The target is the toxin CcdB from Mesorhizobium.

Target sequence: MARYDVFAGRVEGSYLLDVQSDLLDDFKTRVVIPLLPITMTPPPMRKLHPILEINGRKLIMATHLIATVPAKELGESRLNITRHHDDIVAALDMLFQGF

Starting antibody Fv, numbered sequentially along each chain: VH: EVQLVESGGGLVQPGGSLRLSCAASGFTFSRYVMNWVRQAPGKGLEWVGFIVEILESTTTEYSTSVKGRFTISRDNSKNTLYLQMNSLRAEDTAVYYCARLYGMVAFDFWGQGTLVTVSS VL: DIQMTQSPSSLSASVGDRVTITCRASSSVDAVHWYQQKPGKAPKLLIYDTSKLASGVPSRFSGSGSGTDYTLTISSLQPEDFATYYCQQHYSLPWTFGQGTKLEIK

In silico complex, binder last:
């Protein structure tokens, strides 16, 4: 289980992005953000809700829905999106700092 | 088999309130976005709103025609979707369908509907 | 709001005919979905994501299109296909349907 791993979401058709540092792997919880089909959201806020193309699908990172889940509830990683690091970090900065 | 059964429709006066229920079975209810869609007599379909529980958050969205007057809720322990309708108007007269969203894109299962008539 | 306009609003056809129904969005959408509704019944999903058949839907139904212009085609009408057909967009909230196309037996 690694930072920027993507898991199947609890709601059919959604995913969860792991944004927790690998230094915190001992914790029984993970900090995750939902990835939702673009069709499910109100118009996205710039920078806060980046659109990430993952295996040909456009997903919105719903950064405002960040939450902690038990690590045991996450299944197997479907992929890792470290290549989107800059967009993910910018969204987290927008959430916590507003810029 | 997937089943959605609406109930609670009836005749109500303008300004009144009514609560609709939709009993779900044959699937894991909590994993799906649930919707209300309505159809005025002899008219087309109108999406009313949805409810979904994403992680620790319950998200609802409404059409502009009902926002502020209607409230969607769900009880996952009872596999039941609800529509609380307040400040009802004649233009709210319709058959109300409960619908499941497949893959977060399309309504793959619908109930048979319950009629709400708003009339003096 | 994205308005969905269907054409024609009604048509008459015979068993065995090829029928095409169009749906135009007021602004570009990524896909449309199609529903069939028979009198006194709930709508039923036919096609999602423009061209993908829902489970149990016969192959005589097909969909195509992009941007603002979408079509539903029935290649050889059967008696059970006489119904009202609706297109829908899920691109932008509020989600909207076309006004419907009633397909009647000639």
């Amino acid at each position: 289980m690694a930072r920027y791993d993507v898991f199947a979401g609890r709601v059919e058709g959604s995913y969860l992005l792991d944004v927790q540092s690998d230094l915190l792997d001992d914790f029984k919880t993970r900090v995750v953000i939902p990835l939702l089909p673009i069709t499910m959201t109100p118009p996205p806020m710039r920078k806060l809700h980046p659109i990430l193309e993952i295996n040909g699908r456009k997903l919105i990172m719903a950064t405002h829905l960040i939450a902690t889940v038990p690590a045991k509830e996450l299944g197997e990683s479907r992929l890792n999106i470290t290549r989107h690091h800059d967009d993910i970090v910018a969204a987290l900065d927008m959430l916590f700092q507003g810029f | 088999e997937v089943q959605l059964v609406e109930s609670g429709g009836g005749l109500v006066q303008p300004g009144g309130s009514l609560r609709l229920s939709c009993a779900a079975s044959g699937f894991t209810f909590s994993r799906y976005v649930m919707n209300w869609v309505r159809q005025a007599p002899g008219k087309g379909l109108e999406w009313v709103g949805f409810i979904v529980e994403i992680l620790e958050s319950t998200t609802t969205e409404y059409s502009t025609s009902v926002k502020g007057r209607f409230t969607i809720s769900r009880d996952n322990s009872k596999n039941t979707l609800y529509l609380q309708m307040n400040s009802l108007r004649a233009e709210d007269t319709a058959v109300y369908y409960c619908a499941r969203l497949y893959g977060m894109v399309a309504f793959d299962f619908w109930g048979q509907g319950t009629l709400v008539t708003v009339s003096s | 709001d994205i308005q969905m306009t269907q054409s024609p609003s009604s048509l008459s056809a015979s068993v065995g005919d090829r029928v095409t129904i169009t749906c135009r969005a007021s602004s570009s959408v990524d896909a449309v979905h199609w529903y069939q509704q028979k009198p006194g019944k709930a709508p039923k999903l036919l096609i999602y994501d423009t061209s993908k058949l829902a489970s149990g839907v016969p192959s005589r139904f097909s969909g195509s299109g992009s941007g603002t212009d979408y079509t539903l085609t029935i290649s050889s009408l059967q008696p059970e296909d006489f119904a009202t057909y609706y297109c829908q967009q899920h691109y932008s909230l509020p989600w909207t349907f076309g006004q419907g196309t009633k397909l009647e037996i000639k």

All structures and binding outcomes here are computed predictions, and none has been checked by experiment.

## Round 1

Q: Heavy-chain Tyr32 in CDR-H1 lies against target Glu12, while Met104 in CDR-H3 contacts target Val11, Gly13, Ser14, Pro37 and Met40. What does Y32N + M104T do?

A: The variant scores far below the starting design, and no reliable pose emerges. Both replacements are smaller and polar, so lost packing is plausible, but their effects cannot be separated here.

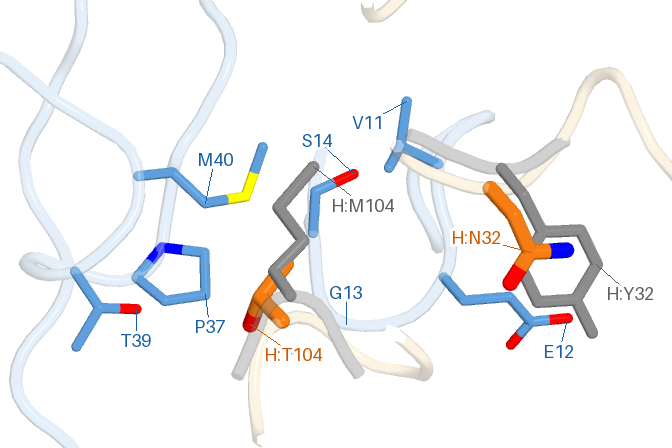
Heavy-chain Y32N + M104T near target Glu12, Pro37 and Met40, with old side chains gray, new ones orange and target residues blue. Only one of the repeated predictions is pictured each time, with dashes for its possible hydrogen bonds; some don't hold up in repeat predictions, and the text doesn't count them.

## Round 2

Q: What happens with heavy-chain Y32L alone, replacing the ring beside target Glu12?

A: By the model, it is far less likely to bind than the start. Its placement is uncertain, but leucine may be a poor substitute for tyrosine's flat ring and hydroxyl.

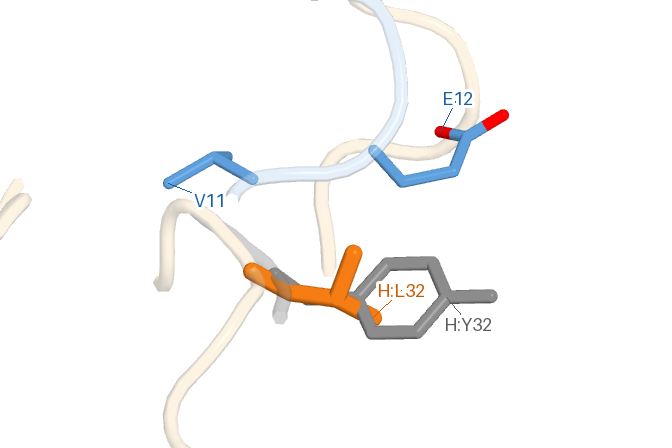
Heavy-chain Y32L laid onto the earlier pose, beside target Val11 and Glu12.

## Round 3

Q: Heavy-chain Phe50 in CDR-H2 rests on target Met40, and Tyr32 on Glu12. How does Y32W + F50L fare?

A: It is far inferior to the start by the score, with no dependable pose. Every Tyr32 replacement has now accompanied a large drop, suggesting a specific fit, although F50L may contribute here.

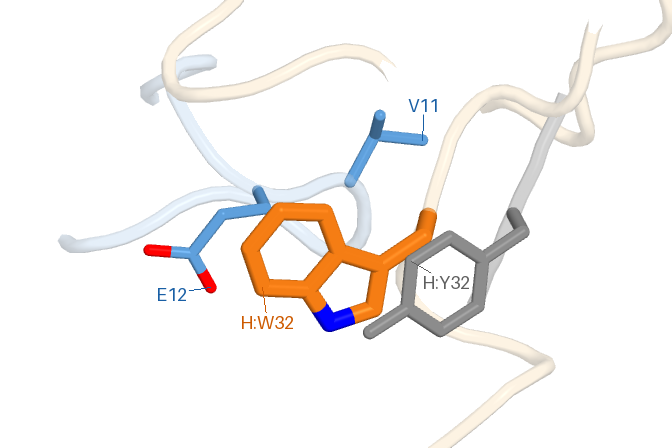
Heavy-chain Y32W near target Val11 and Glu12.

## Round 4

Q: Heavy-chain Arg31 contacts target Arg10 and hydrogen-bonds to the backbones of Arg10 and Glu12. Heavy-chain Leu55 meets target Arg10, Leu16, Pro34 and Ala67. What follows from R31K + L55N?

A: The pair scores far below the start, and the model cannot place it confidently. Lysine offers fewer hydrogen-bond donors than arginine, and asparagine brings polarity to a largely hydrophobic patch; either could be responsible.

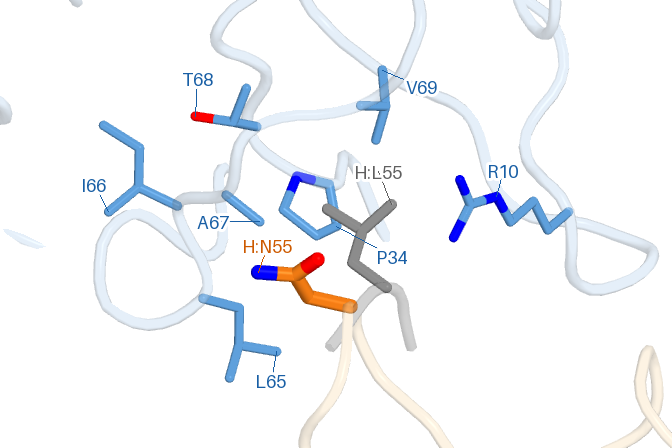
Heavy-chain L55N laid onto the earlier pose, near target Arg10, Pro34 and Ala67.

## Round 5

Q: The backbone of heavy-chain Gly103 hydrogen-bonds to target Glu12. What is the effect of G103V?

A: The model rates binding far less likely than for the start and settles on no clear pose. Valine branches right beside the backbone, which may restrict the shape of CDR-H3.

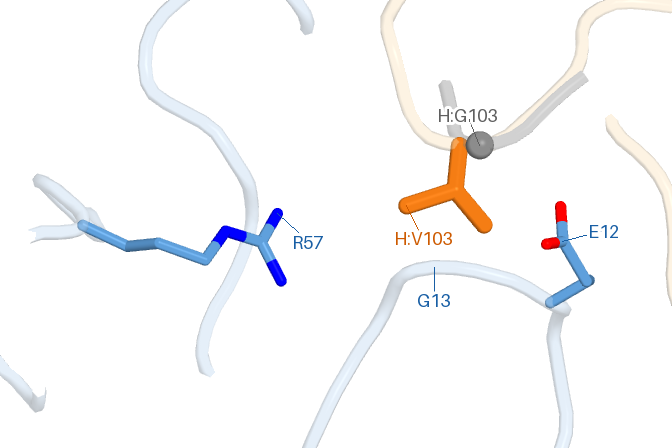
Heavy-chain G103V laid onto the earlier pose, with target Glu12, Gly13 and Arg57.

## Round 6

Q: Heavy-chain Met104 reaches from target Val11 across to Pro37 and Met40. What does M104R do?

A: It scores below the start. The antibody adopts a different pose, with Arg104 against target Pro42, Arg46 and Ile51 and hydrogen-bonded to the backbones of Pro43, Arg46 and His49. The original, largely nonpolar site probably accommodates a charge poorly, and the new one puts it close to the positive Arg46.

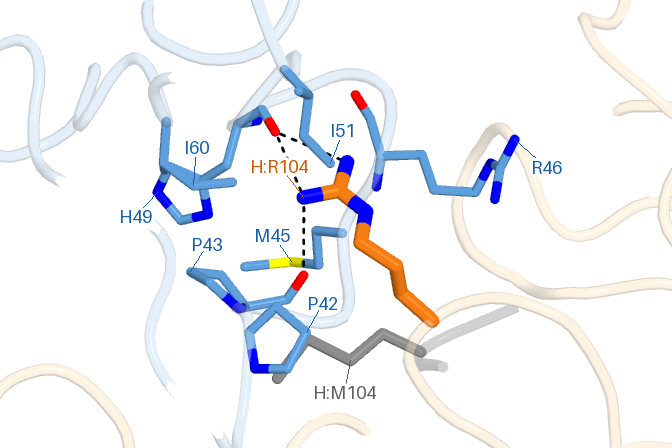
Heavy-chain M104R, with the old binder laid onto the new pose, near target Pro42, Arg46 and Ile51.

## Round 7

Q: Heavy-chain Val105 has no consistent target contact, and light-chain Tyr91 only grazes target Thr39. How about heavy-chain V105F + light-chain Y91R?

A: This variant is far inferior to the start by the score and has no trustworthy pose. The contacts do not explain why; added bulk or charge might disturb the CDR3 loops.

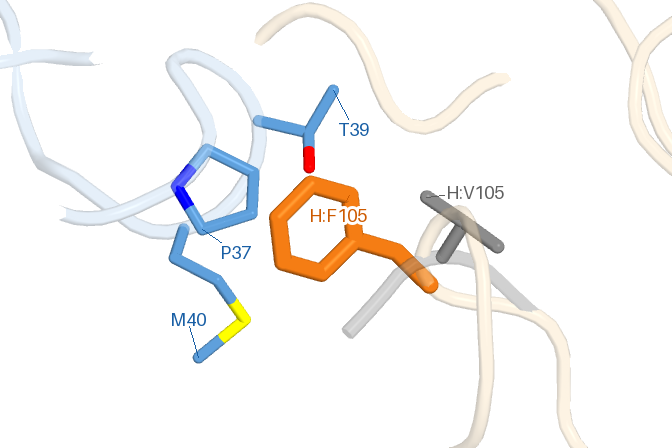
Heavy-chain V105F laid onto the earlier pose, near target Pro37, Thr39 and Met40.

## Round 8

Q: Heavy-chain Gly103 bonds to target Glu12 through its backbone, while light-chain Ala54 makes no lasting target contact. What comes of heavy-chain G103K + light-chain A54Q?

A: The pair scores above the start and becomes the current lead. Lys103 only brushes target Glu12 and Gly13, and Gln54 makes no stable contact. Heavy-chain Ile54 gains target Val11 and light-chain Leu93 gains Thr41, while heavy-chain Arg31 stops packing against Arg10. A flexible, positive lysine may suit the acidic Glu12, but neither mutation is tested alone.

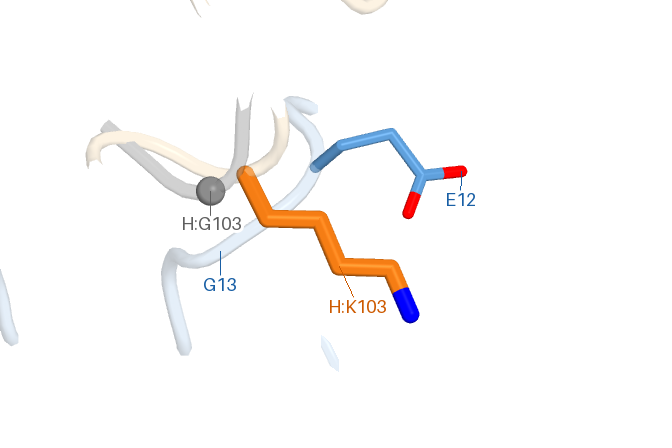
Heavy-chain G103K beside target Glu12 and Gly13.

## Round 9

Q: Light-chain Leu93 in CDR-L3 touches target Thr41. What does L93W change?

A: It scores about level with the current lead and is not kept. Trp93 hydrogen-bonds to the backbone of target Thr39 and covers Met40, Thr41 and Pro42. Heavy-chain Met104 also gains a bond to Thr39, while heavy-chain Glu61 loses Pro42. A broader footprint need not improve the prediction.

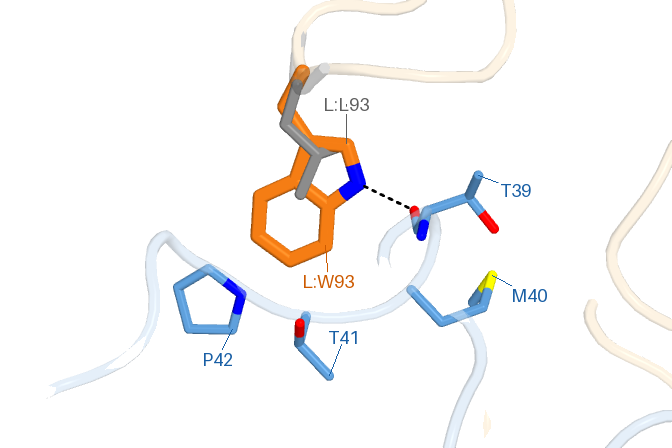
Light-chain L93W with target Thr39, Met40, Thr41 and Pro42.

## Round 10

Q: Light-chain Ala31 has no regular target contact, and Leu93 sits against target Thr41. How does A31W + L93Q compare?

A: By the model, it is more likely to bind than the current lead, which it replaces. Gln93 hydrogen-bonds to the backbone of target Thr39, and Trp31 skims Thr39 and Arg57. Light-chain Asp49 gains a salt bridge to target Arg57, while heavy-chain Glu61 loses Pro42. Trp93 made a similar hydrogen bond without benefit, so that bond alone may not explain the gain.

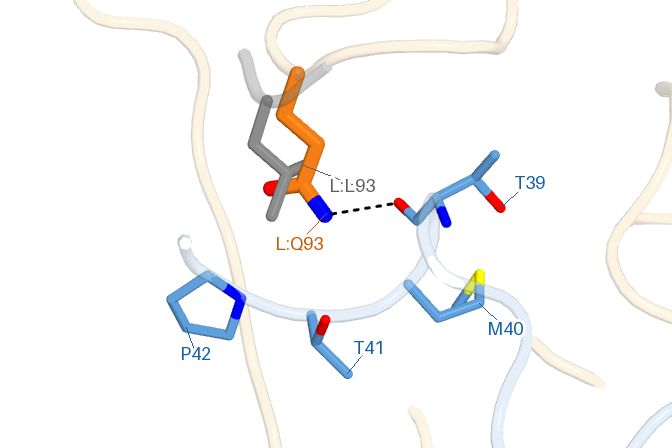
Light-chain L93Q near target Thr39, Met40 and Thr41.

## Round 11

Q: Heavy-chain Phe50 contacts target Met40, and heavy-chain Ile54 nestles among Val11, Pro34, Leu36 and Leu65. What is the result of F50L + I54V?

A: By the score it is inferior to the current lead. Leu50 still reaches Met40, but Val54 keeps only Pro34 and Leu65, and heavy-chain Leu101 loses Met40. The smaller side chains probably fill the hydrophobic surface less well, despite gains elsewhere, including a salt bridge from light-chain Asp30 to target Lys58. Neither mutation is isolated.

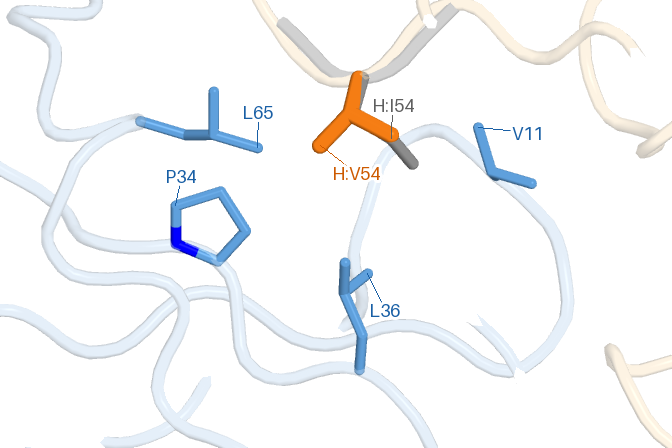
Heavy-chain I54V among target Val11, Pro34, Leu36 and Leu65.

## Round 12

Q: Light-chain His90 leans on target Thr39. What happens with H90N?

A: It scores above the current lead and takes its place. Asn90 hydrogen-bonds to Thr39 through its backbone, and heavy-chain Met104 gains target Leu36. Heavy-chain Leu101 loses Met40, and light-chain Asp49 loses its salt bridge to Arg57. The smaller residue may let CDR-L3 settle better against the short target helix carrying Thr39.

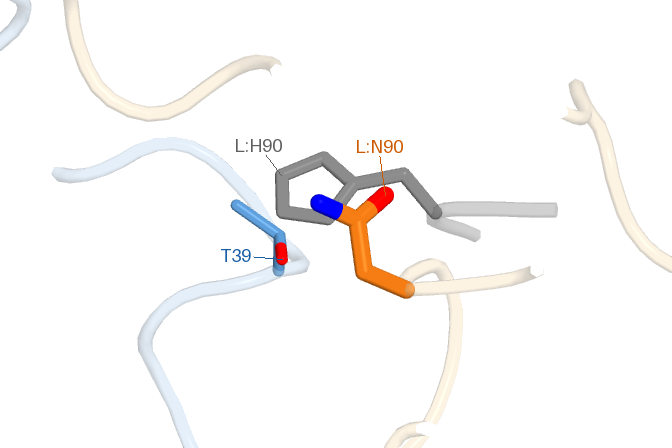
Light-chain H90N beside target Thr39.

## Round 13

Q: Heavy-chain Glu56 forms a salt bridge with target Arg10. What does E56D do?

A: The score is essentially unchanged, and the current lead stays. The shorter Asp56 makes only glancing contact with Arg10 and Ala67, while heavy-chain Ile54 trades target Val11 for Leu36. The salt bridge appears dispensable, at least while the negative charge remains.

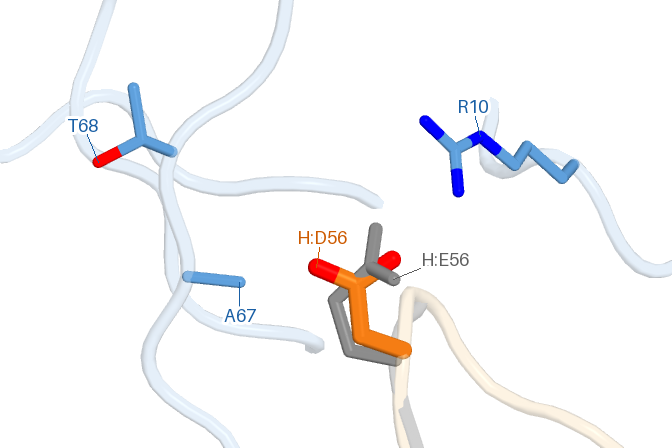
Heavy-chain E56D near target Arg10, Ala67 and Thr68.

## Round 14

Q: In the current lead, heavy-chain Lys103 lies against target Glu12. How does K103L fare?

A: The model makes it less likely to bind. Leu103 contacts Glu12 and Gly13, while heavy-chain Met104 loses Gly13. Heavy-chain Ile54 gains target Leu36 and light-chain Trp31 gains Ile38. Together with G103V, this suggests that branched hydrophobic residues suit this acidic spot less well than lysine.

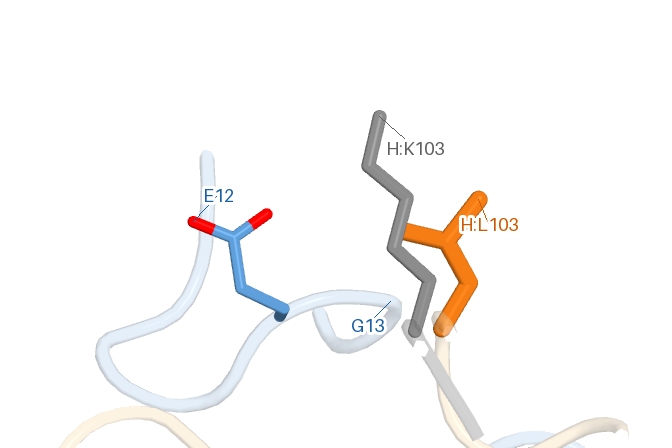
Heavy-chain K103L beside target Glu12 and Gly13.

## Round 15

Q: Heavy-chain Met104 now spans target Val11, Gly13, Ser14, Leu36, Pro37 and Met40. What does M104T do alone?

A: It scores far below the current lead. Thr104 retains only Pro37 and Met40, adding a backbone hydrogen bond to Thr39. Light-chain Asn90 loses its own bond to Thr39, heavy-chain Leu55 loses Ala67, and heavy-chain Ile54 swaps Val11 for Leu36. Threonine seems too short to bridge the site as methionine does.

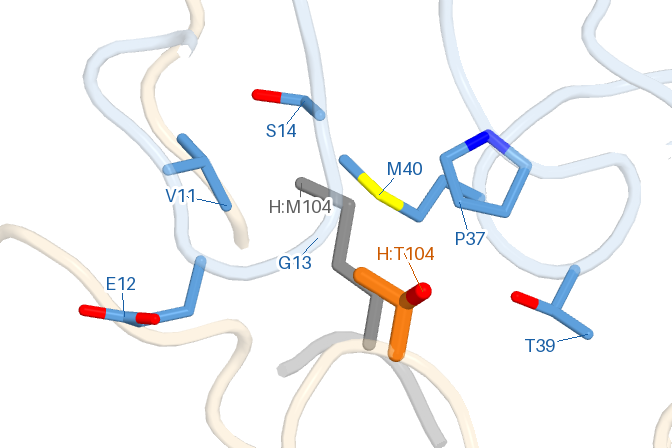
Heavy-chain M104T with target Val11, Gly13, Ser14, Pro37, Thr39 and Met40.

## What the predictions favor

The best design comes from round 12 and carries heavy-chain G103K and light-chain A31W + A54Q + H90N + L93Q. It scores far above the start, with a confidently modeled interface.

Final sequence: VH: EVQLVESGGGLVQPGGSLRLSCAASGFTFSRYVMNWVRQAPGKGLEWVGFIVEILESTTTEYSTSVKGRFTISRDNSKNTLYLQMNSLRAEDTAVYYCARLYKMVAFDFWGQGTLVTVSS VL: DIQMTQSPSSLSASVGDRVTITCRASSSVDWVHWYQQKPGKAPKLLIYDTSKLQSGVPSRFSGSGSGTDYTLTISSLQPEDFATYYCQQNYSQPWTFGQGTKLEIK

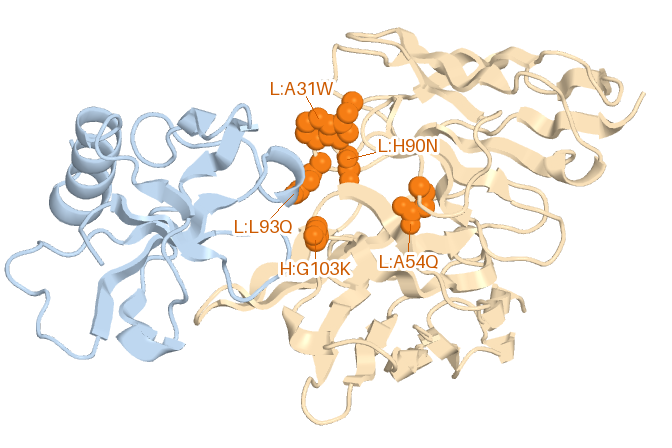
The final complex, with the target pale blue, the binder pale orange and side chains that differ from the start as orange spheres.

The predictions favor a long, flexible, nonpolar methionine at heavy-chain 104, linking the target's Val11 loop to Pro37 and Met40. Around it, heavy-chain Phe50 covers Met40, and Ile54 and Leu55 fill the hydrophobic patch around Pro34, though these are tested only in paired mutations.

Near target Glu12, the model prefers heavy-chain Tyr32 and Lys103, with Arg31 supplying hydrogen bonds and a salt bridge. At target Thr39, it favors hydrogen-bonding partners: light-chain Asn90, Gln93 and Trp95. Heavy-chain 56 tolerates either acidic residue.

The predictions argue against replacing heavy-chain Tyr32, shortening or charging heavy-chain 104, or putting valine or leucine at heavy-chain 103. They also disfavor shrinking the CDR-H2 hydrophobic residues in the combinations tried, and pairing heavy-chain V105F with light-chain Y91R.